Biochemist: A lone arginine stands out at this site, on a helix beside glutamine, isoleucine and leucine side chains. It belongs to our target, an odorant binding protein from the sand fly Phlebotomus, and the binder is a nanobody.

Target: MSKAVEKGVTYEQFLQNAKSLRKTCQPKHKVSDELADQLGKKNFPEDKNLKCYVKCFLEMAQTMKRGKINVEAAIRQIDILVPEHLRNDYKATVQACKDSFKGIKDNCEASYIFLKCSAEQNPSYEFP

Starting binder: QVQLQESGGGLVQAGGSLRLSCKASGITLSDFFTTWYRQAPGKERELVALIMNNGNTITVDSVKGRFTISRDNVQNTVYLEMNNLKPEDTAVYYCNADLFWDGLDYWGQGTQVTVSS

Folding the sequences together gives this model.
């Protein structure tokens, strides 16, 4: 059964959801505001807690699980949770980055590599 | 054995209110994204409101300020509180529970809401 797609989600709702995921995951991994803010600036420092924060974030968003991406699921999620005018950028990014972490066994590292690829490939990239 | 049971629909006059319920068995709704969709005759099904597993909610602009989605984890039930109803809200309303990554995608049978002028 196909799901209807329309202009439901605003840009502000999209950002607010991301901020809520940060609020959930940031304290769990003891990541300072200064360190978490680096991801929105497209900086990716080598910090184990930050990488596992990204894993928590992407798993809570149901984008990744156990260091893997379900591309079909990600496309469905984009059609629901990403504003219509940004959807093409986000879908193209999933396709471009789905193999960016191939061969990486550590799930925090895999998640971090995927997000770094996304920051490089997605002209509409946001990570608050 | 998973079931989503919608209830609370009916006939109401414009300006009135209804509360829809989606009670789940066989799954725990707080693990899922739960969404209310609606489908009017001759139209495509459209998303109305969504509650995420973490409790965050999203409501489409056409019903913002009038509809509120919520979840009661003890009753394993998601609600859609609909206020200031308009004839264009007339539709069959469907409850969907979706755990995207695992491909678990469950639907209820729908409940009719009819808003008369």

Structural biologist: Every structure and outcome here is computed, and none is measured. Numbering runs sequentially along each chain, with no antibody scheme.

Biochemist: Is T59L, in CDR2, predicted to be enhancing, neutral or detrimental for affinity?

Structural biologist: Neutral. The binder's Thr59 hydrogen-bonds to the target's Gln13 through its backbone, and leucine does the same, so the side chain seems to matter little. We keep threonine.

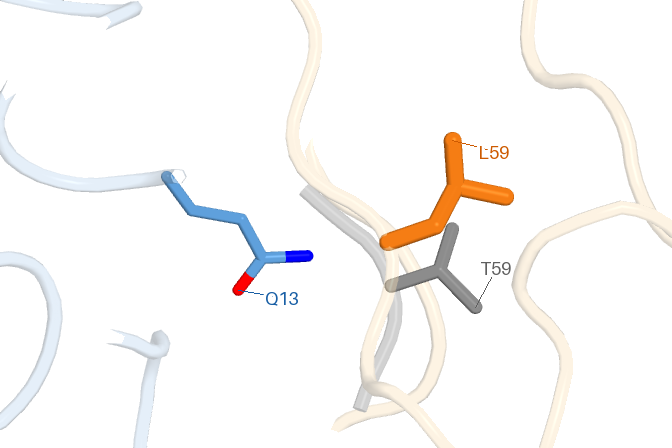
T59L near the target's Gln13, with the old side chain gray, the new one orange and target residues blue. Each close-up shows one of several predicted models, with close polar atoms joined by dashes; a bond that most other predictions lack is treated as absent in the text.

Biochemist: Tell me what F33T, in CDR1, does to predicted affinity.

Structural biologist: It lowers it. The binder's Phe33 rests against the target's Gln62 and Leu81. Threonine hydrogen-bonds to Gln62 but loses Leu81, probably being too short to replace the ring's nonpolar contact. Phenylalanine stays.

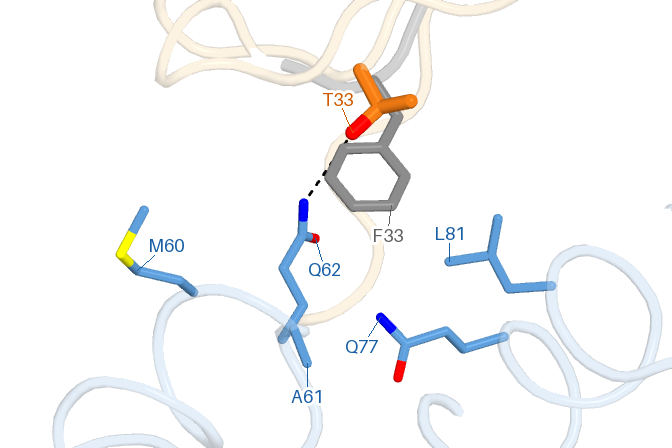
F33T with the target's Gln62, Leu81 and neighboring residues.

Biochemist: Does F100Q, in CDR3, give better predicted affinity than the best design so far?

Structural biologist: No, poorer. Glutamine retains the backbone hydrogen bond to the target's Gln62 and the contacts with its Arg76 and Gln77, but loses Ile80, which the ring reaches. The binder's Trp101 gains the target's Ile69, apparently too little compensation for replacing a hydrophobic ring with an amide. We drop the edit.

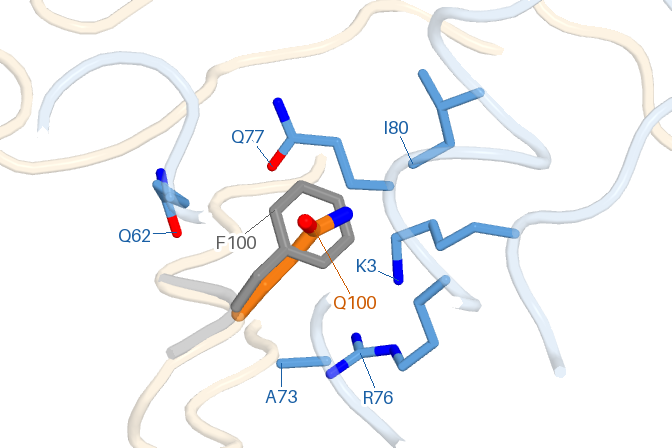
F100Q with target residues including Gln62, Arg76, Gln77 and Ile80.

Biochemist: Is modelled binding better after D105H, also in CDR3, or not?

Structural biologist: Better, and by a wide margin. The binder's Asp105 forms a salt bridge with the target's Lys3, whereas histidine lies against the target's Arg76. The binder's Asn96 and Asp98 also release Lys3, and its Arg45 leaves the target's Met1. Meanwhile, binder Leu47 meets target Gly8, and the backbone of binder Asp31 hydrogen-bonds to target Gln62. Removing the acid may let the nanobody settle into a better position, away from the target's N-terminal tip. This becomes the best design so far.

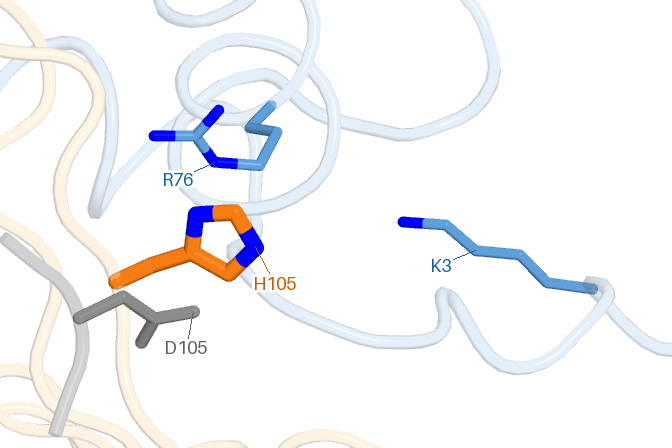
D105H with the target's Lys3 and Arg76.

Biochemist: Describe how the N56I variant is expected to bind compared with that design.

Structural biologist: Much more weakly. The binder's Asn56, in CDR2, hydrogen-bonds to the target's Ser20. Isoleucine cannot, and touches the target's Thr24 instead. A bulky hydrophobic group probably suits this polar stretch of helix poorly, so asparagine stays.

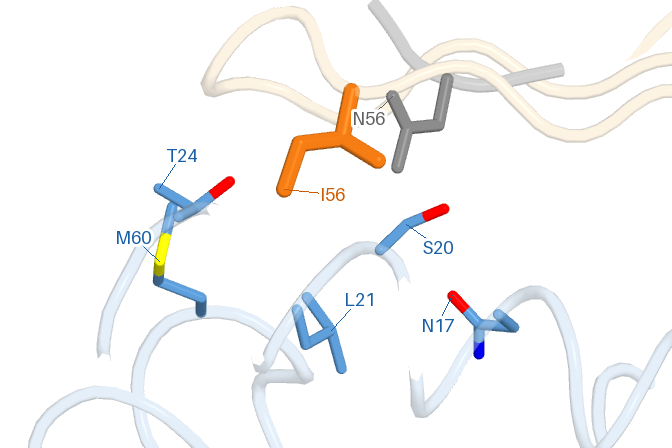
N56I with target residues including Asn17, Ser20 and Thr24.

Biochemist: How would you classify the predicted effect of L99R, in CDR3?

Structural biologist: Enhancing, so we carry it forward. Leucine and arginine both only graze the target's Gln62, but the binder's Trp101 gains a backbone-to-backbone hydrogen bond with that residue. The benefit looks indirect, perhaps arising from how a polar side chain lets the loop sit.

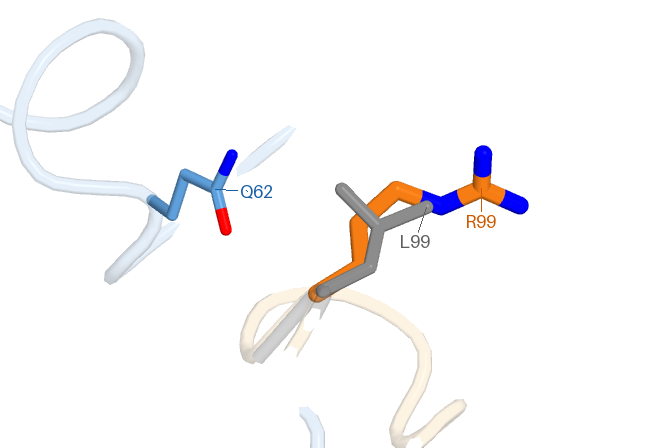
L99R beside the target's Gln62.

Biochemist: What does G103W do to computed affinity?

Structural biologist: It reduces it. The binder's Gly103, in CDR3, just brushes the target's Asn70, Ala73 and Arg76. Tryptophan presses against the target's Glu72 and Ala73, and binder Asn96 gains a hydrogen bond to Arg76. However, binder Trp101 loses its backbone bond to target Gln62, and binder His105 comes off Arg76. The large ring seems to displace the loop, and we keep glycine.

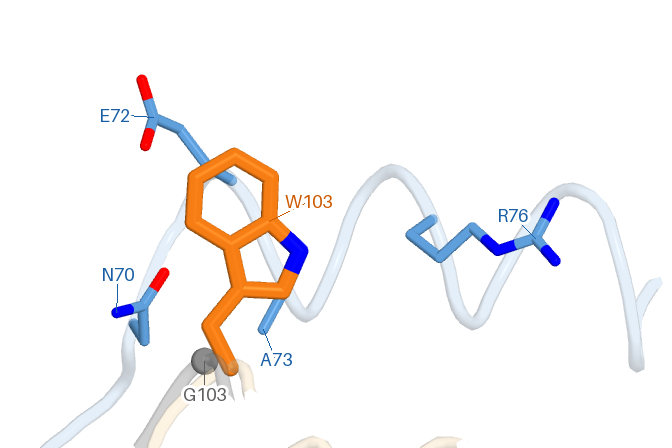
G103W with the target's Asn70, Glu72, Ala73 and Arg76.

Biochemist: Does F33Q improve on the predicted affinity of the best design so far?

Structural biologist: No, it is about equal. Glutamine trades the ring's contacts with the target's Gln62 and Leu81 for a hydrogen bond to its Gln77. The binder's Asp31, Phe100 and Trp101 lose their backbone bonds to Gln62. Being longer than threonine, glutamine may reach a partner that offsets the losses. Phe33 remains in the binder.

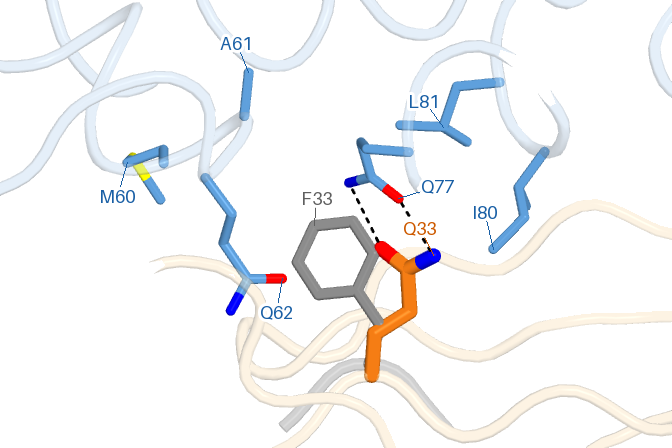
F33Q with target residues including Gln62, Gln77 and Leu81.

Biochemist: Is binding predicted to be better after N56T, or not?

Structural biologist: Not better; essentially unchanged. Threonine loses the hydrogen bond to the target's Ser20 and only skims that residue and Asn17. Losing the bond is therefore unlikely to explain isoleucine's penalty by itself, and being small and polar may be enough here. We retain asparagine.

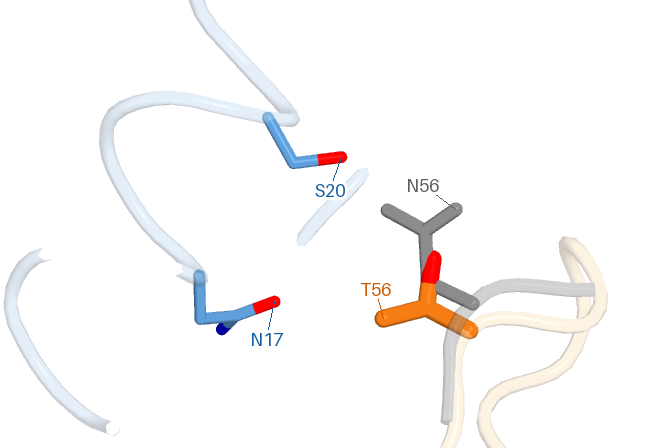
N56T with the target's Asn17 and Ser20.

Biochemist: How does the F32L variant compare with the best design so far?

Structural biologist: It binds more weakly in the model, and we discard it. Neither side chain at this CDR1 position makes lasting contact with the target, yet binder Trp101 loses its backbone bond to target Gln62. The ring may support the binder's loops, but the contacts do not establish that.

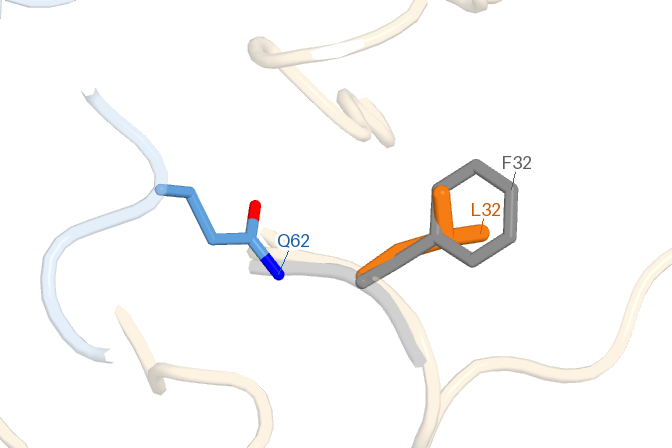
F32L with the target's Gln62.

Biochemist: Is R99E predicted to enhance affinity, leave it alone or harm it?

Structural biologist: It harms it badly. Like arginine, glutamate scarcely meets the target's Gln62, though it also brushes Arg76. The binder's Asp31 and Trp101 lose their backbone bonds to Gln62, its Leu47 leaves target Gly8, and its Glu44 comes close to the like-charged target Glu6. Another acid beside the binder's Asp98 may unsettle the loop and shift the whole nanobody. Arginine stays.

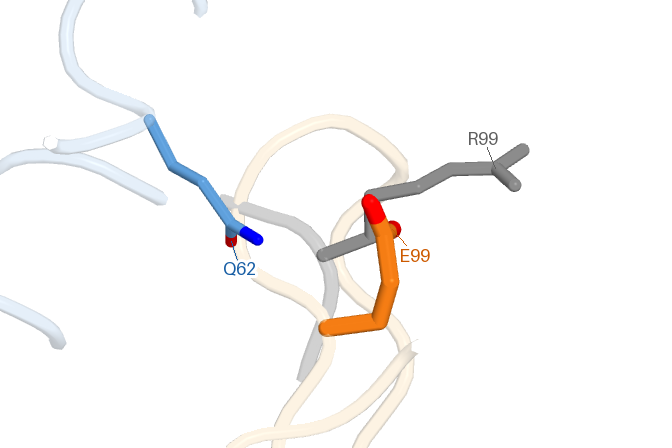
R99E beside the target's Gln62.

Biochemist: And what does R99N do to predicted affinity?

Structural biologist: It leaves it about unchanged. Asparagine also sits at the fringe of the target's Gln62. Binder Trp101 swaps its bond with Gln62 for one to the backbone of target Met64, binder Asn53 meets Gln62, and the backbone of binder Gly103 bonds to target Arg76. Taken together, the variants suggest that this position favors a polar, nonacidic residue without needing a positive charge. We stay with arginine.

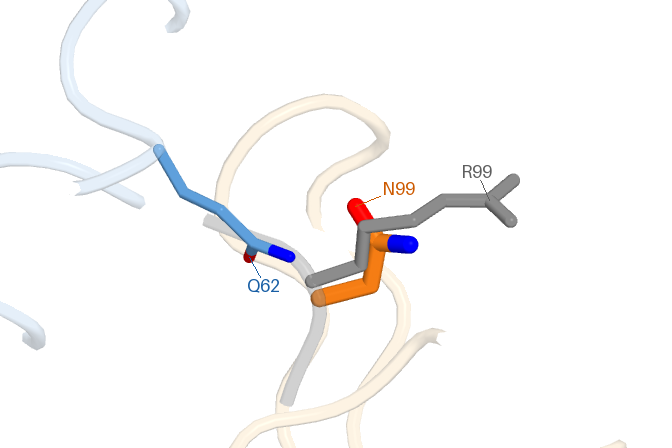
R99N beside the target's Gln62.

Biochemist: Does H105S give better computed affinity than the best design so far?

Structural biologist: No, roughly equal, although serine hardly reaches the target's Arg76, which histidine leans against. That suggests the earlier gain comes more from removing aspartate than from adding the ring. We keep histidine.

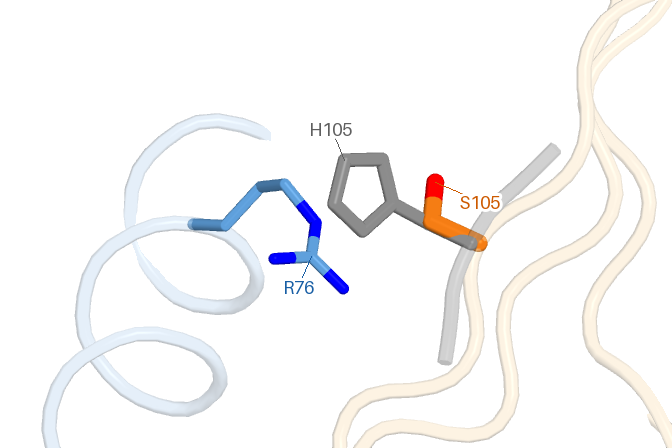
H105S beside the target's Arg76.

Biochemist: Is modelled binding any better after L104I?

Structural biologist: No better, and no worse. The binder's Leu104, in CDR3, is marginally in touch with the target's Arg76, and isoleucine has no persistent partner. Binder Gly103 gains a backbone bond to Arg76 while binder Leu47 loses target Gly8, changes that may cancel. Leucine stays.

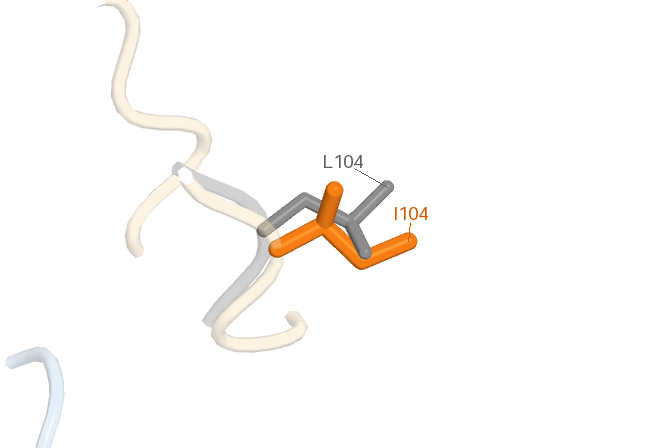
L104I, with no target residue close enough to be drawn.

Biochemist: Describe how the F33L variant is expected to bind relative to the best design so far.

Structural biologist: More tightly, and we adopt it. The ring touches the target's Gln62 and Leu81, whereas leucine nestles against its Gln77, Ile80 and Leu81. The binder's Met52 now meets the target's Ala61, Gln62 and Leu81. Binder Asp31 and Phe100 lose their backbone bonds to Gln62, and Phe100 leaves target Ala73. Leucine seems to supply the nonpolar contact that threonine and glutamine lack, while leaving more room for Met52 than the ring does.

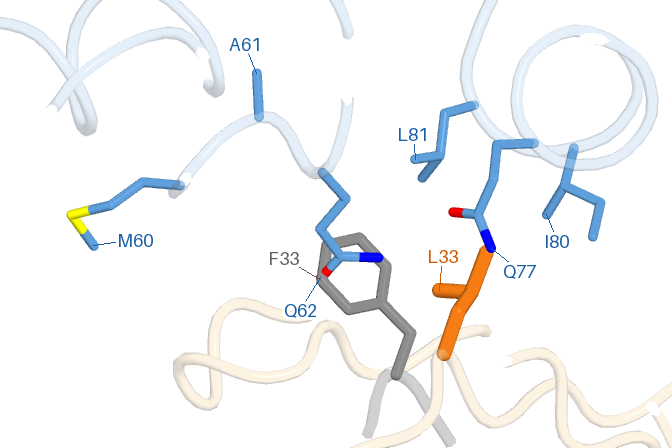
F33L with target residues including Ala61, Gln62, Gln77, Ile80 and Leu81.

Biochemist: Which design is best overall?

Structural biologist: The one carrying D105H+L99R+F33L. It is predicted to bind far better than the starting nanobody, and its interface is modelled with confidence.

Final binder: QVQLQESGGGLVQAGGSLRLSCKASGITLSDFLTTWYRQAPGKERELVALIMNNGNTITVDSVKGRFTISRDNVQNTVYLEMNNLKPEDTAVYYCNADRFWDGLHYWGQGTQVTVSS

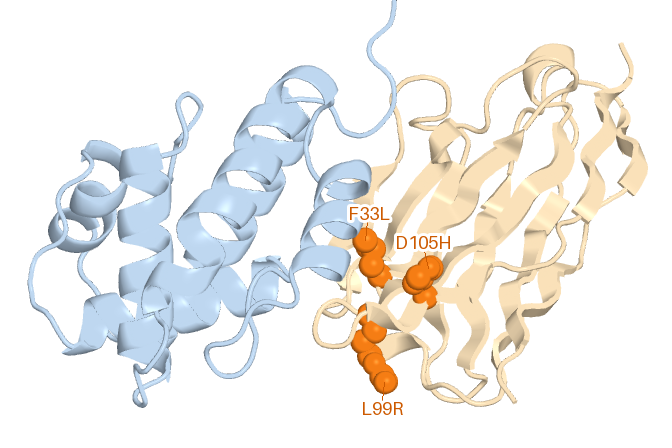
The whole final complex, with the target pale blue, the binder pale orange and the side chains that differ from the start as orange spheres.

Biochemist: So what does this target want from a binder?

Structural biologist: The predictions favor a medium-sized hydrophobic side chain at binder position 33, joining Leu50 and Met52 around the target's Leu81. They favor keeping the binder's Phe100, which ends up along the target's Gln62 to Lys65 loop and against its Gln77. Binder position 56 suits a small polar residue facing target Asn17 and Ser20, while position 59 holds target Gln13 through its backbone. The binder's Asp98 pairs with the target's Arg76, though no step tests its importance.

Despite that nearby positive charge, binder positions 99 and 105 fare best with polar, nonacidic side chains. In the binder, the predictions argue against acids at those positions, a bulky hydrophobic group at 56, a short polar one at 33, a large ring in place of Gly103, and giving up the aromatic rings of Phe32 or Phe100.